Changing a minibinder against RNA polymerase subunit beta

The target is DNA-directed RNA polymerase subunit beta from Erythrobacteraceae, possibly a single domain of it.

Target sequence: MAVPPRLTSLSPVATKLVMAIRFLALCARSRQDPVAHLTSRLGSVTAAKALLDLADCAAHSWPETVQVCKPCCCALSPDESVFAGMAEAARRGDREGFGEVLSGFIRTDRHERLYAHAVEAVAHIG

Starting binder sequence: VDLKDLSPEERFRYIMEMKRKFRKHQPYISLNEAVEMFLGKIGEAGLERALRRAEKKFGIKRGIPN

Predicted complex (target, then binder):
């Protein structure tokens, strides 16, 4: 059985992104206001909006349900690993590398919108 | 296994298999459910109101006095 990637292997920006989407998902389960929670966690309303826009875009672009772990989990789900890869490529401004992260998994016609949202998110989170 | 060495179809199957294996050993939460519950229900205007409430709660004010 292959060992899943670890949360601790991520850059600070990628870690923040993954944790933010975990808390966003948890808010639905606990009926908490995700906007207030994300604003507090990310430090600005602009960052919270950018994260929500990215999450919304991802939910409409993924071939199936985006599965995230509980915030306390040390491992990365395969979907979270894709998000981390998107964050790293976006942080570097590496559009080609961004496409490689998504190639085969996400429809090519979704890549540009995802990239734009990812760049916006990491710019405000990081 | 390096995903760059796989064809697009092979990458899809690999990721889907890894998701299946992961589900067996880790509880997970649906991000899609959260997006639908909040953004789908409140709409664009509702999101704007929620952002303004968060801005006020967080203590960030616009600098233009009345």
């Amino acid at each position: 059985m292959a060992v899943p990637p670890r949360l601790t292997s991520l850059s600070p920006v990628a870690t923040k992104l993954v944790m933010a989407i975990r808390f966003l998902a948890l808010c639905a389960r606990s009926r908490q206001d995700p906007v207030a929670h994300l604003t507090s966690r990310l430090g600005s309303v602009t960052a919270a909006k950018a994260l929500l826009d990215l999450a919304d875009c991802a939910a409409h672009s993924w071939p199936e349900t985006v599965q995230v772990c509980k915030p306390c989990c040390c491992a990365l789900s395969p979907d979270e690993s894709v998000f981390a890869g998107m964050a790293e490529a976006a942080r570097r401004g590496d559009r080609e590398g961004f496409g490689e992260v998504l190639s085969g998994f996400i429809r090519t016609d979704r890549h540009e919108r995802l990239y734009a949202h990812a760049v916006e998110a990491v710019a405000h989170i990081g | 296994v390096d995903l760059k060495d796989l064809s697009p179809e092979e990458r899809f199957r690999y990721i889907m298999e890894m998701k299946r294996k992961f589900r067996k050993h880790q509880p997970y939460i649906s991000l899609n459910e959260a997006v639908e519950m909040f953004l789908g229900k409140i709409g664009e205007a509702g999101l704007e109101r929620a952002l303004r409430r968060a801005e006020k709660k967080f203590g960030i004010k616009r600098g233009i006095p009345n």

All structures and outcomes here come from computer predictions, and none has been measured at the bench.

Round 1. Lys21Ile changes a residue in the binder's first helix that has no consistent contact with the target. Predicted affinity increases, and this design becomes the template. The isoleucine grazes target Met1, while binder Met18 also reaches Met1 and binder Leu31 meets target Phe83. A nonpolar side chain plausibly suits the methionine better, although so light a touch may not explain the whole gain.

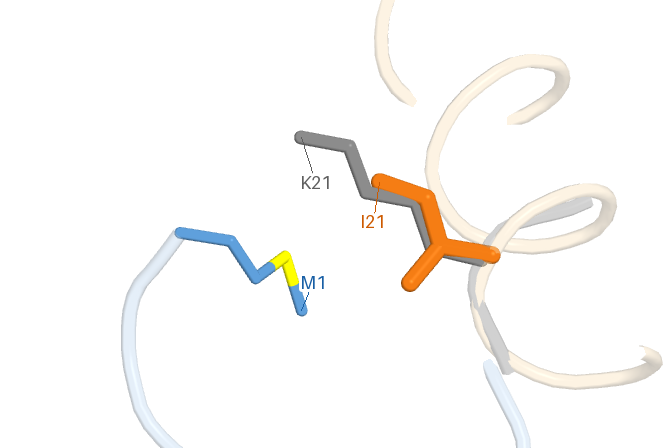
Lys21Ile beside target Met1, with the old side chain gray, the new one orange and target residues blue. The close-ups each come from a single predicted structure, whose polar contacts are dashed; a bond that most other predictions lack is treated as absent in the text.

Round 2. Binder Arg23, also in the first helix, rests against target Gln67, and the change is Arg23Lys. It is predicted to be deleterious, so the template stands. Lysine hardly reaches Gln67, and the salt bridge from binder Arg11 to target Glu100 disappears. Since the charge is preserved, arginine's reach or flat guanidinium group may be what matters.

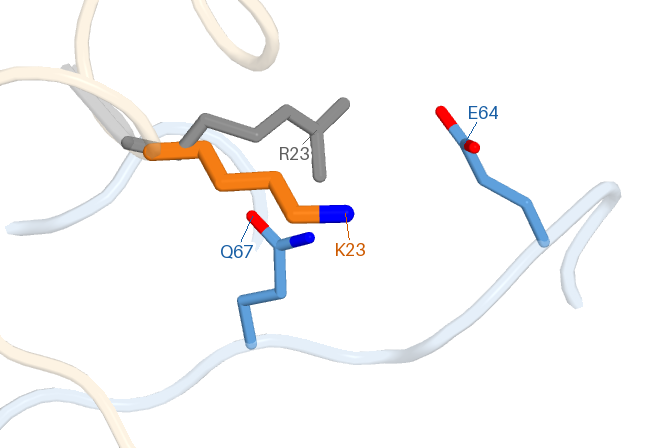
Arg23Lys with target Glu64 and Gln67.

Round 3. Ala54Asn enlarges a residue of the binder's third helix that touches target Val35 and Thr39. The change is predicted to be neutral and is not kept. Asparagine holds on to Val35 and trades Thr39 for target Ala36, which suggests room for a somewhat larger, polar group but no reward for it.

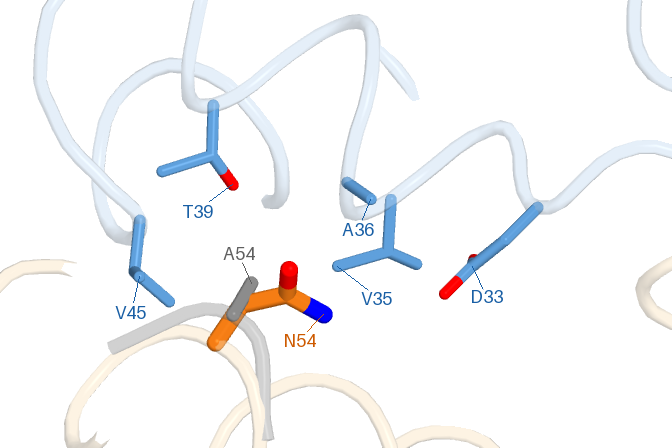
Ala54Asn near target Val35, Ala36 and Thr39.

Round 4. Ile15Val shortens the first-helix side chain that lies against target Phe105. This design is predicted to bind more weakly, and the template stays. Valine still meets the ring, but binder Arg11 loses its salt bridge to target Glu100. The smaller side chain probably supports this end of the helix less well.

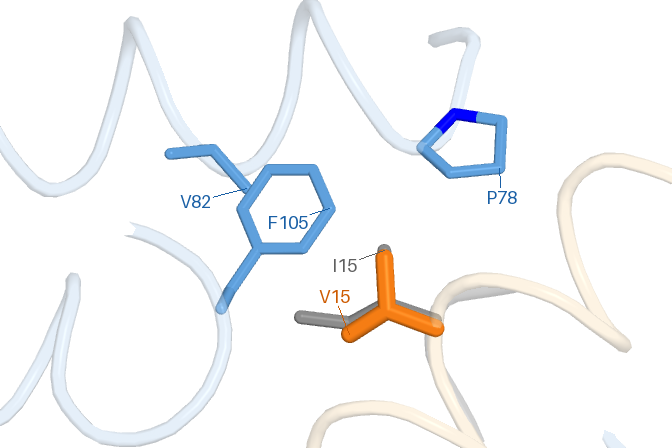
Ile15Val with target Pro78, Val82 and Phe105.

Round 5. Phe38Ser and Leu51Phe come together. Binder Phe38, in the second helix, covers target Pro34, Val35 and Leu52, while binder Leu51, in the third, contacts target Val35, Val45 and Lys49. Predicted affinity decreases sharply, and both are discarded. The binder can no longer be placed reliably on the target. Removing one ring could leave a hole and adding the other could cause crowding, but the effects cannot be separated.

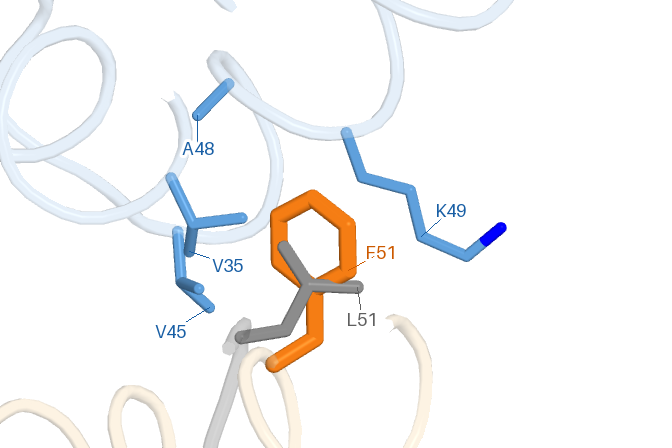
Leu51Phe among target Val35, Val45, Ala48 and Lys49.

Round 6. Arg23Gln replaces the arginine lying against target Gln67, and Gly63Val alters a residue in the binder's tail with no lasting target contact. The pair is predicted to destabilize the complex and is dropped. Binder Gln23 touches Gln67 and hydrogen-bonds to it, while Val63 finds no regular partner. Glutamine, like lysine, may be a poor stand-in for arginine, though the tail could equally suffer from losing a flexible glycine.

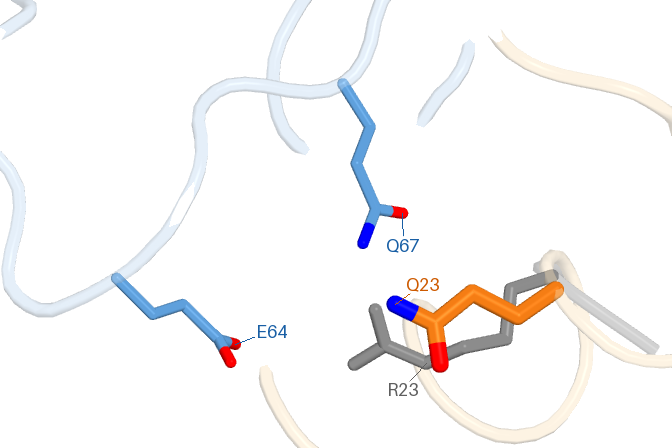
Arg23Gln with target Glu64 and Gln67.

Round 7. Leu51Ala trims the binder leucine that spans target Val35, Val45 and Lys49. Weaker binding is predicted, leaving the template as it is. Alanine only skims these residues, and binder Phe38 loses target Val35. Leucine seems to fill a space between the helices that a methyl group cannot.

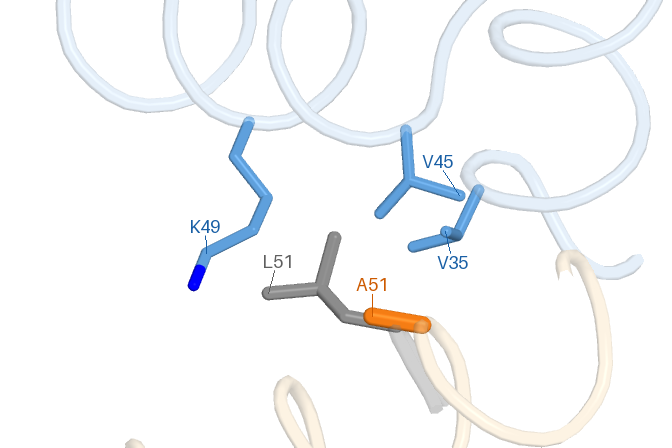
Leu51Ala facing target Val35, Val45 and Lys49.

Round 8. The changes are Lys19Glu and Asn32Glu. Binder Lys19, in the first helix, forms salt bridges with target Glu64 and Asp79, hydrogen-bonds to the Thr65 backbone and touches Gln67 and Pro78. Binder Asn32, in the second, hydrogen-bonds to the backbone of target Ala59 and Val66. Together the changes are predicted to be strongly deleterious, and neither is kept. No dependable binding arrangement emerges. Glutamate at 19 would face like charges, and at 32 it could not donate side-chain hydrogen bonds, so either could be responsible.

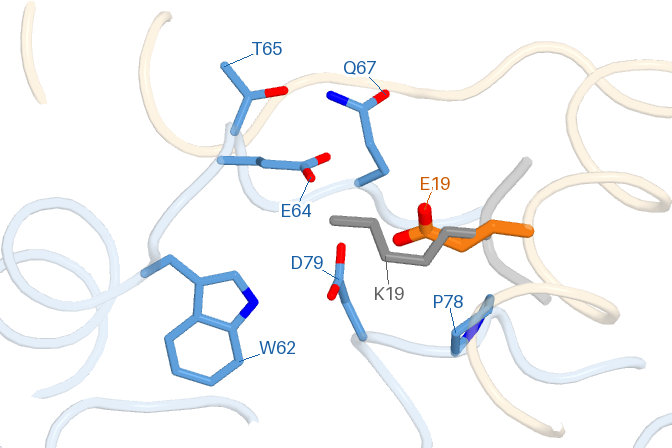
Lys19Glu with target Glu64, Thr65 and Asp79.

Round 9. Gln26Tyr changes a residue in the loop after the binder's first helix that just brushes target Cys73. The design is predicted to bind more tightly and takes over as the template. Tyrosine settles against target Pro4 and Ala75, and binder Phe22 also gains Ala75. The ring likely covers these small nonpolar residues better than a flexible amide can.

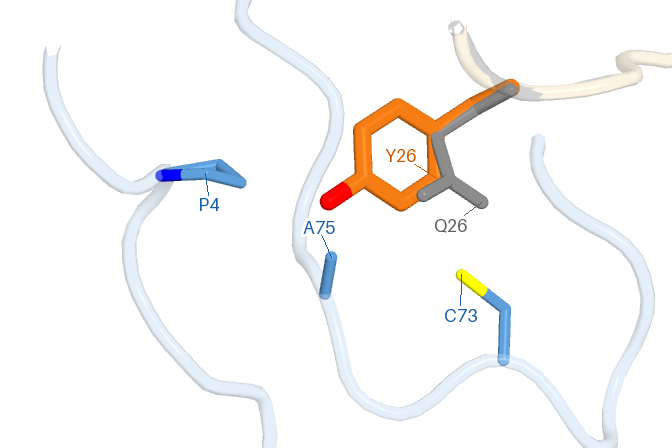
Gln26Tyr near target Pro4, Cys73 and Ala75.

Round 10. Ile15Pro returns to the binder residue facing target Phe105. Predicted affinity decreases, and isoleucine stays. Proline still touches Phe105, but the helix's contacts shift: binder Arg11 and Phe12 engage target Gly104, while binder Ile21 loses target Met1. Like valine, proline offers less bulk, and it probably strains the helix too.

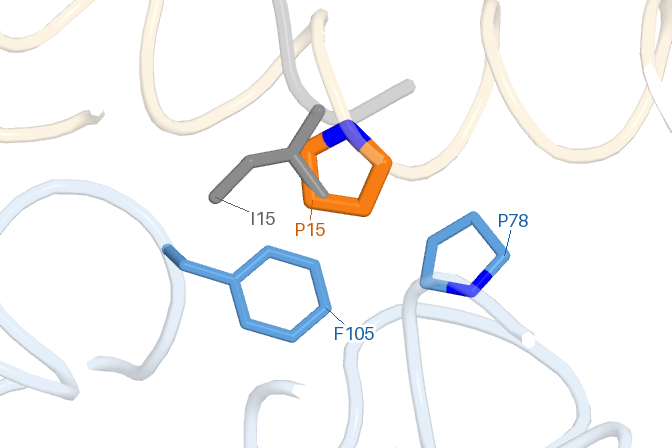
Ile15Pro with target Pro78 and Phe105.

Round 11. Binder Leu47, in the third helix, lightly touches target Val35 and Leu52, and the change is Leu47Ile. It is predicted to be deleterious and is set aside. Only the faint Leu52 contact remains, and binder Leu31 loses target Val68 and Phe83. Branching near the backbone may disturb how the binder's helices fit together, but the local contacts explain little.

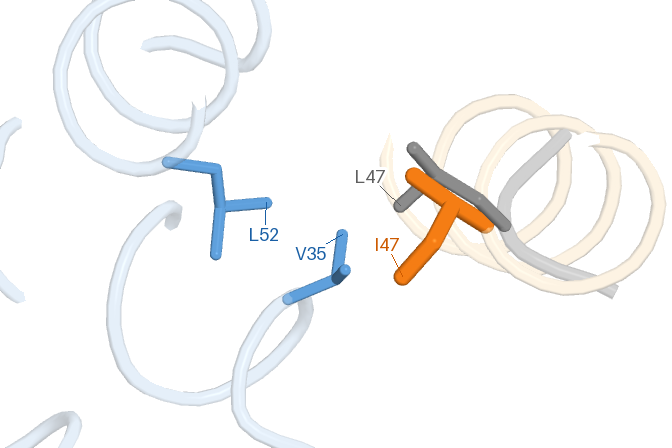
Leu47Ile beside target Val35 and Leu52.

Round 12. Leu51Gln puts a polar side chain of similar size where the binder meets target Val35, Val45 and Lys49. The complex is predicted to be destabilized, so the template is unchanged. Of these partners, glutamine retains only Val45. Taken with the alanine result, this suggests the site needs both bulk and nonpolar character.

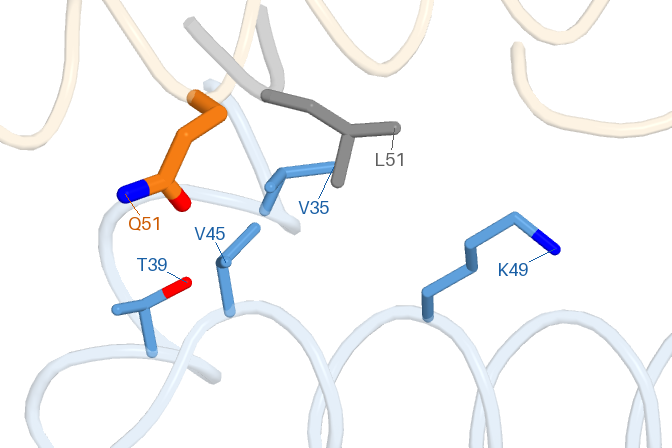
Leu51Gln among target Val35, Val45 and Lys49.

Round 13. Ile29Val shortens a binder loop residue that contacts target Ala25, Leu26 and Arg29 and shares a backbone hydrogen bond with target Val68. Predicted affinity is essentially unchanged, and the template keeps isoleucine. Valine gives up Leu26 but preserves the rest, so that contact appears dispensable.

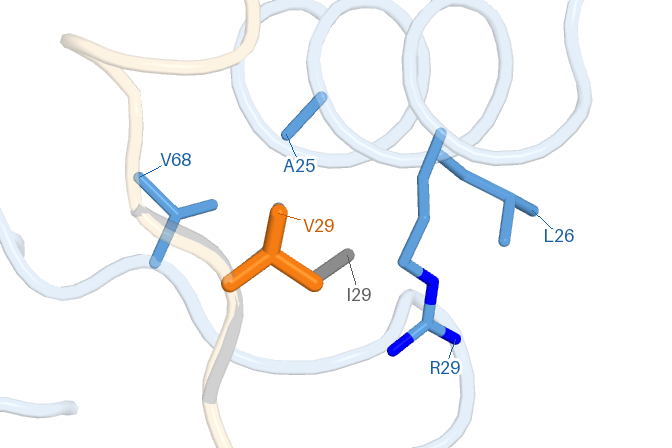
Ile29Val with target Ala25, Leu26, Arg29 and Val68.

Round 14. Ile29Pro alters the same binder residue, again set against target Ala25, Leu26, Arg29 and Val68. This design is predicted to bind much more weakly and is not carried forward. The backbone bond to Val68 and the contact with target Arg29 survive, but Ala25 and Leu26 are lost, and binder Phe22 leaves target Pro4 and Ala75. Since valine is tolerated, the likelier causes are losing Ala25 and forcing the loop into proline's restricted geometry.

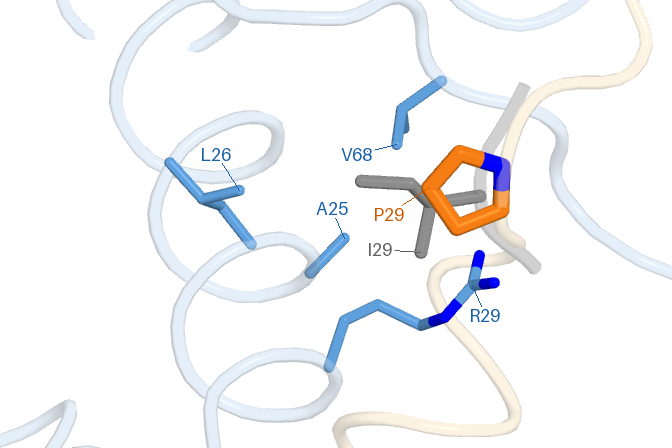
Ile29Pro with target Ala25, Leu26, Arg29 and Val68.

Round 15. Met18Glu and Val35Leu are made together. Binder Met18, in the first helix, grazes target Pro78, and binder Val35, in the second, touches target Ala55 and Asp56. The combination is predicted to be beneficial and becomes the template. Glu18 lies more fully against Pro78, Leu35 extends to target Leu24 while keeping valine's partners, and binder Ser30 gains a hydrogen bond to target Thr65. Better filling at either site could contribute, and neither change is tested alone.

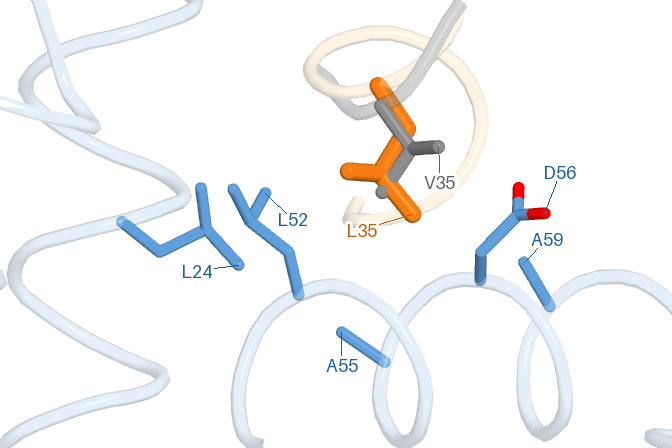
Val35Leu near target Leu24, Ala55 and Asp56.

Round 16. Lys19Ser replaces the binder lysine that bridges target Glu64 and Asp79 and bonds to the Thr65 backbone. A large decrease in affinity is predicted, and the template stands. Serine makes only glancing contact with target Gln67, Pro78 and Asp79, and the salt bridges and hydrogen bond vanish. This acidic site evidently needs a long, positive side chain, which also fits the result with glutamate.

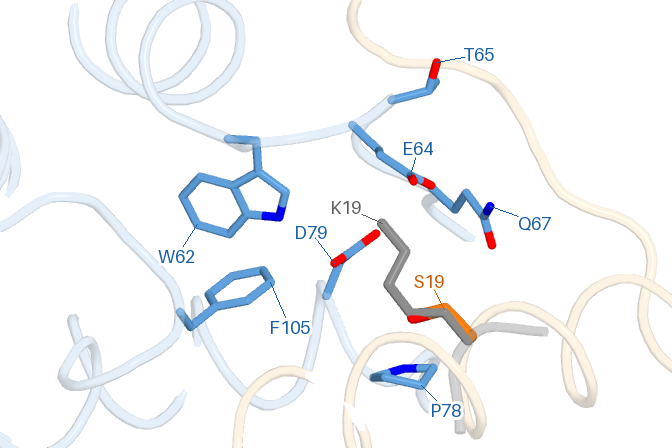
Lys19Ser with target Glu64, Thr65, Pro78 and Asp79.

The best design overall is the template from round 15, carrying Met18Glu, Lys21Ile, Gln26Tyr and Val35Leu. It is predicted to bind far more tightly than the starting design, and its interface is modelled with confidence.

Final binder sequence: VDLKDLSPEERFRYIMEEKRIFRKHYPYISLNEALEMFLGKIGEAGLERALRRAEKKFGIKRGIPN

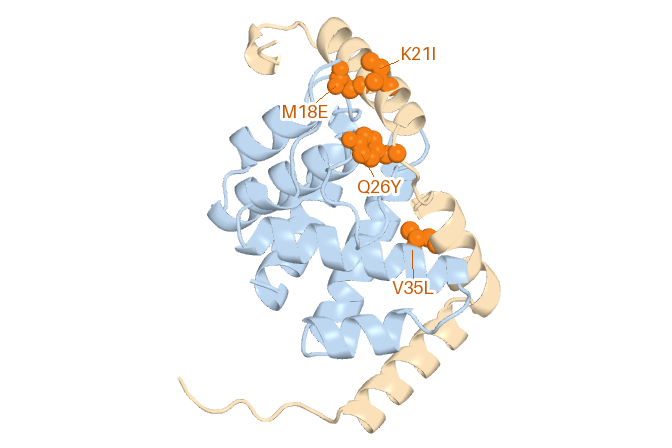
The final complex, with the target pale blue, the binder pale orange and side chains that differ from the start as orange spheres.

The predictions favor a binder that anchors Lys19 between target Glu64 and Asp79 and keeps Arg23, which also pairs with Glu64 in the final model. Around this anchor they favor well-fitted nonpolar side chains on the binder: Ile15 on target Phe105, Ile21 by target Met1, Tyr26 over target Pro4 and Ala75, isoleucine or valine at 29 against target Ala25, and Leu51 against target Val45 and Lys49. Binder Glu18 and Leu35 are favored as a pair.

Binder Phe22, Leu31, Asn32 and Phe38 also carry the modelled interface, the aromatic rings through nonpolar contact and Leu31 and Asn32 through bonds to the target's backbone, though none is changed on its own. The predictions argue against removing the positive charge at binder position 19, proline at 15 or 29, and small or polar residues at 51. Even conservative swaps at 15, 23 and 47 are disfavored.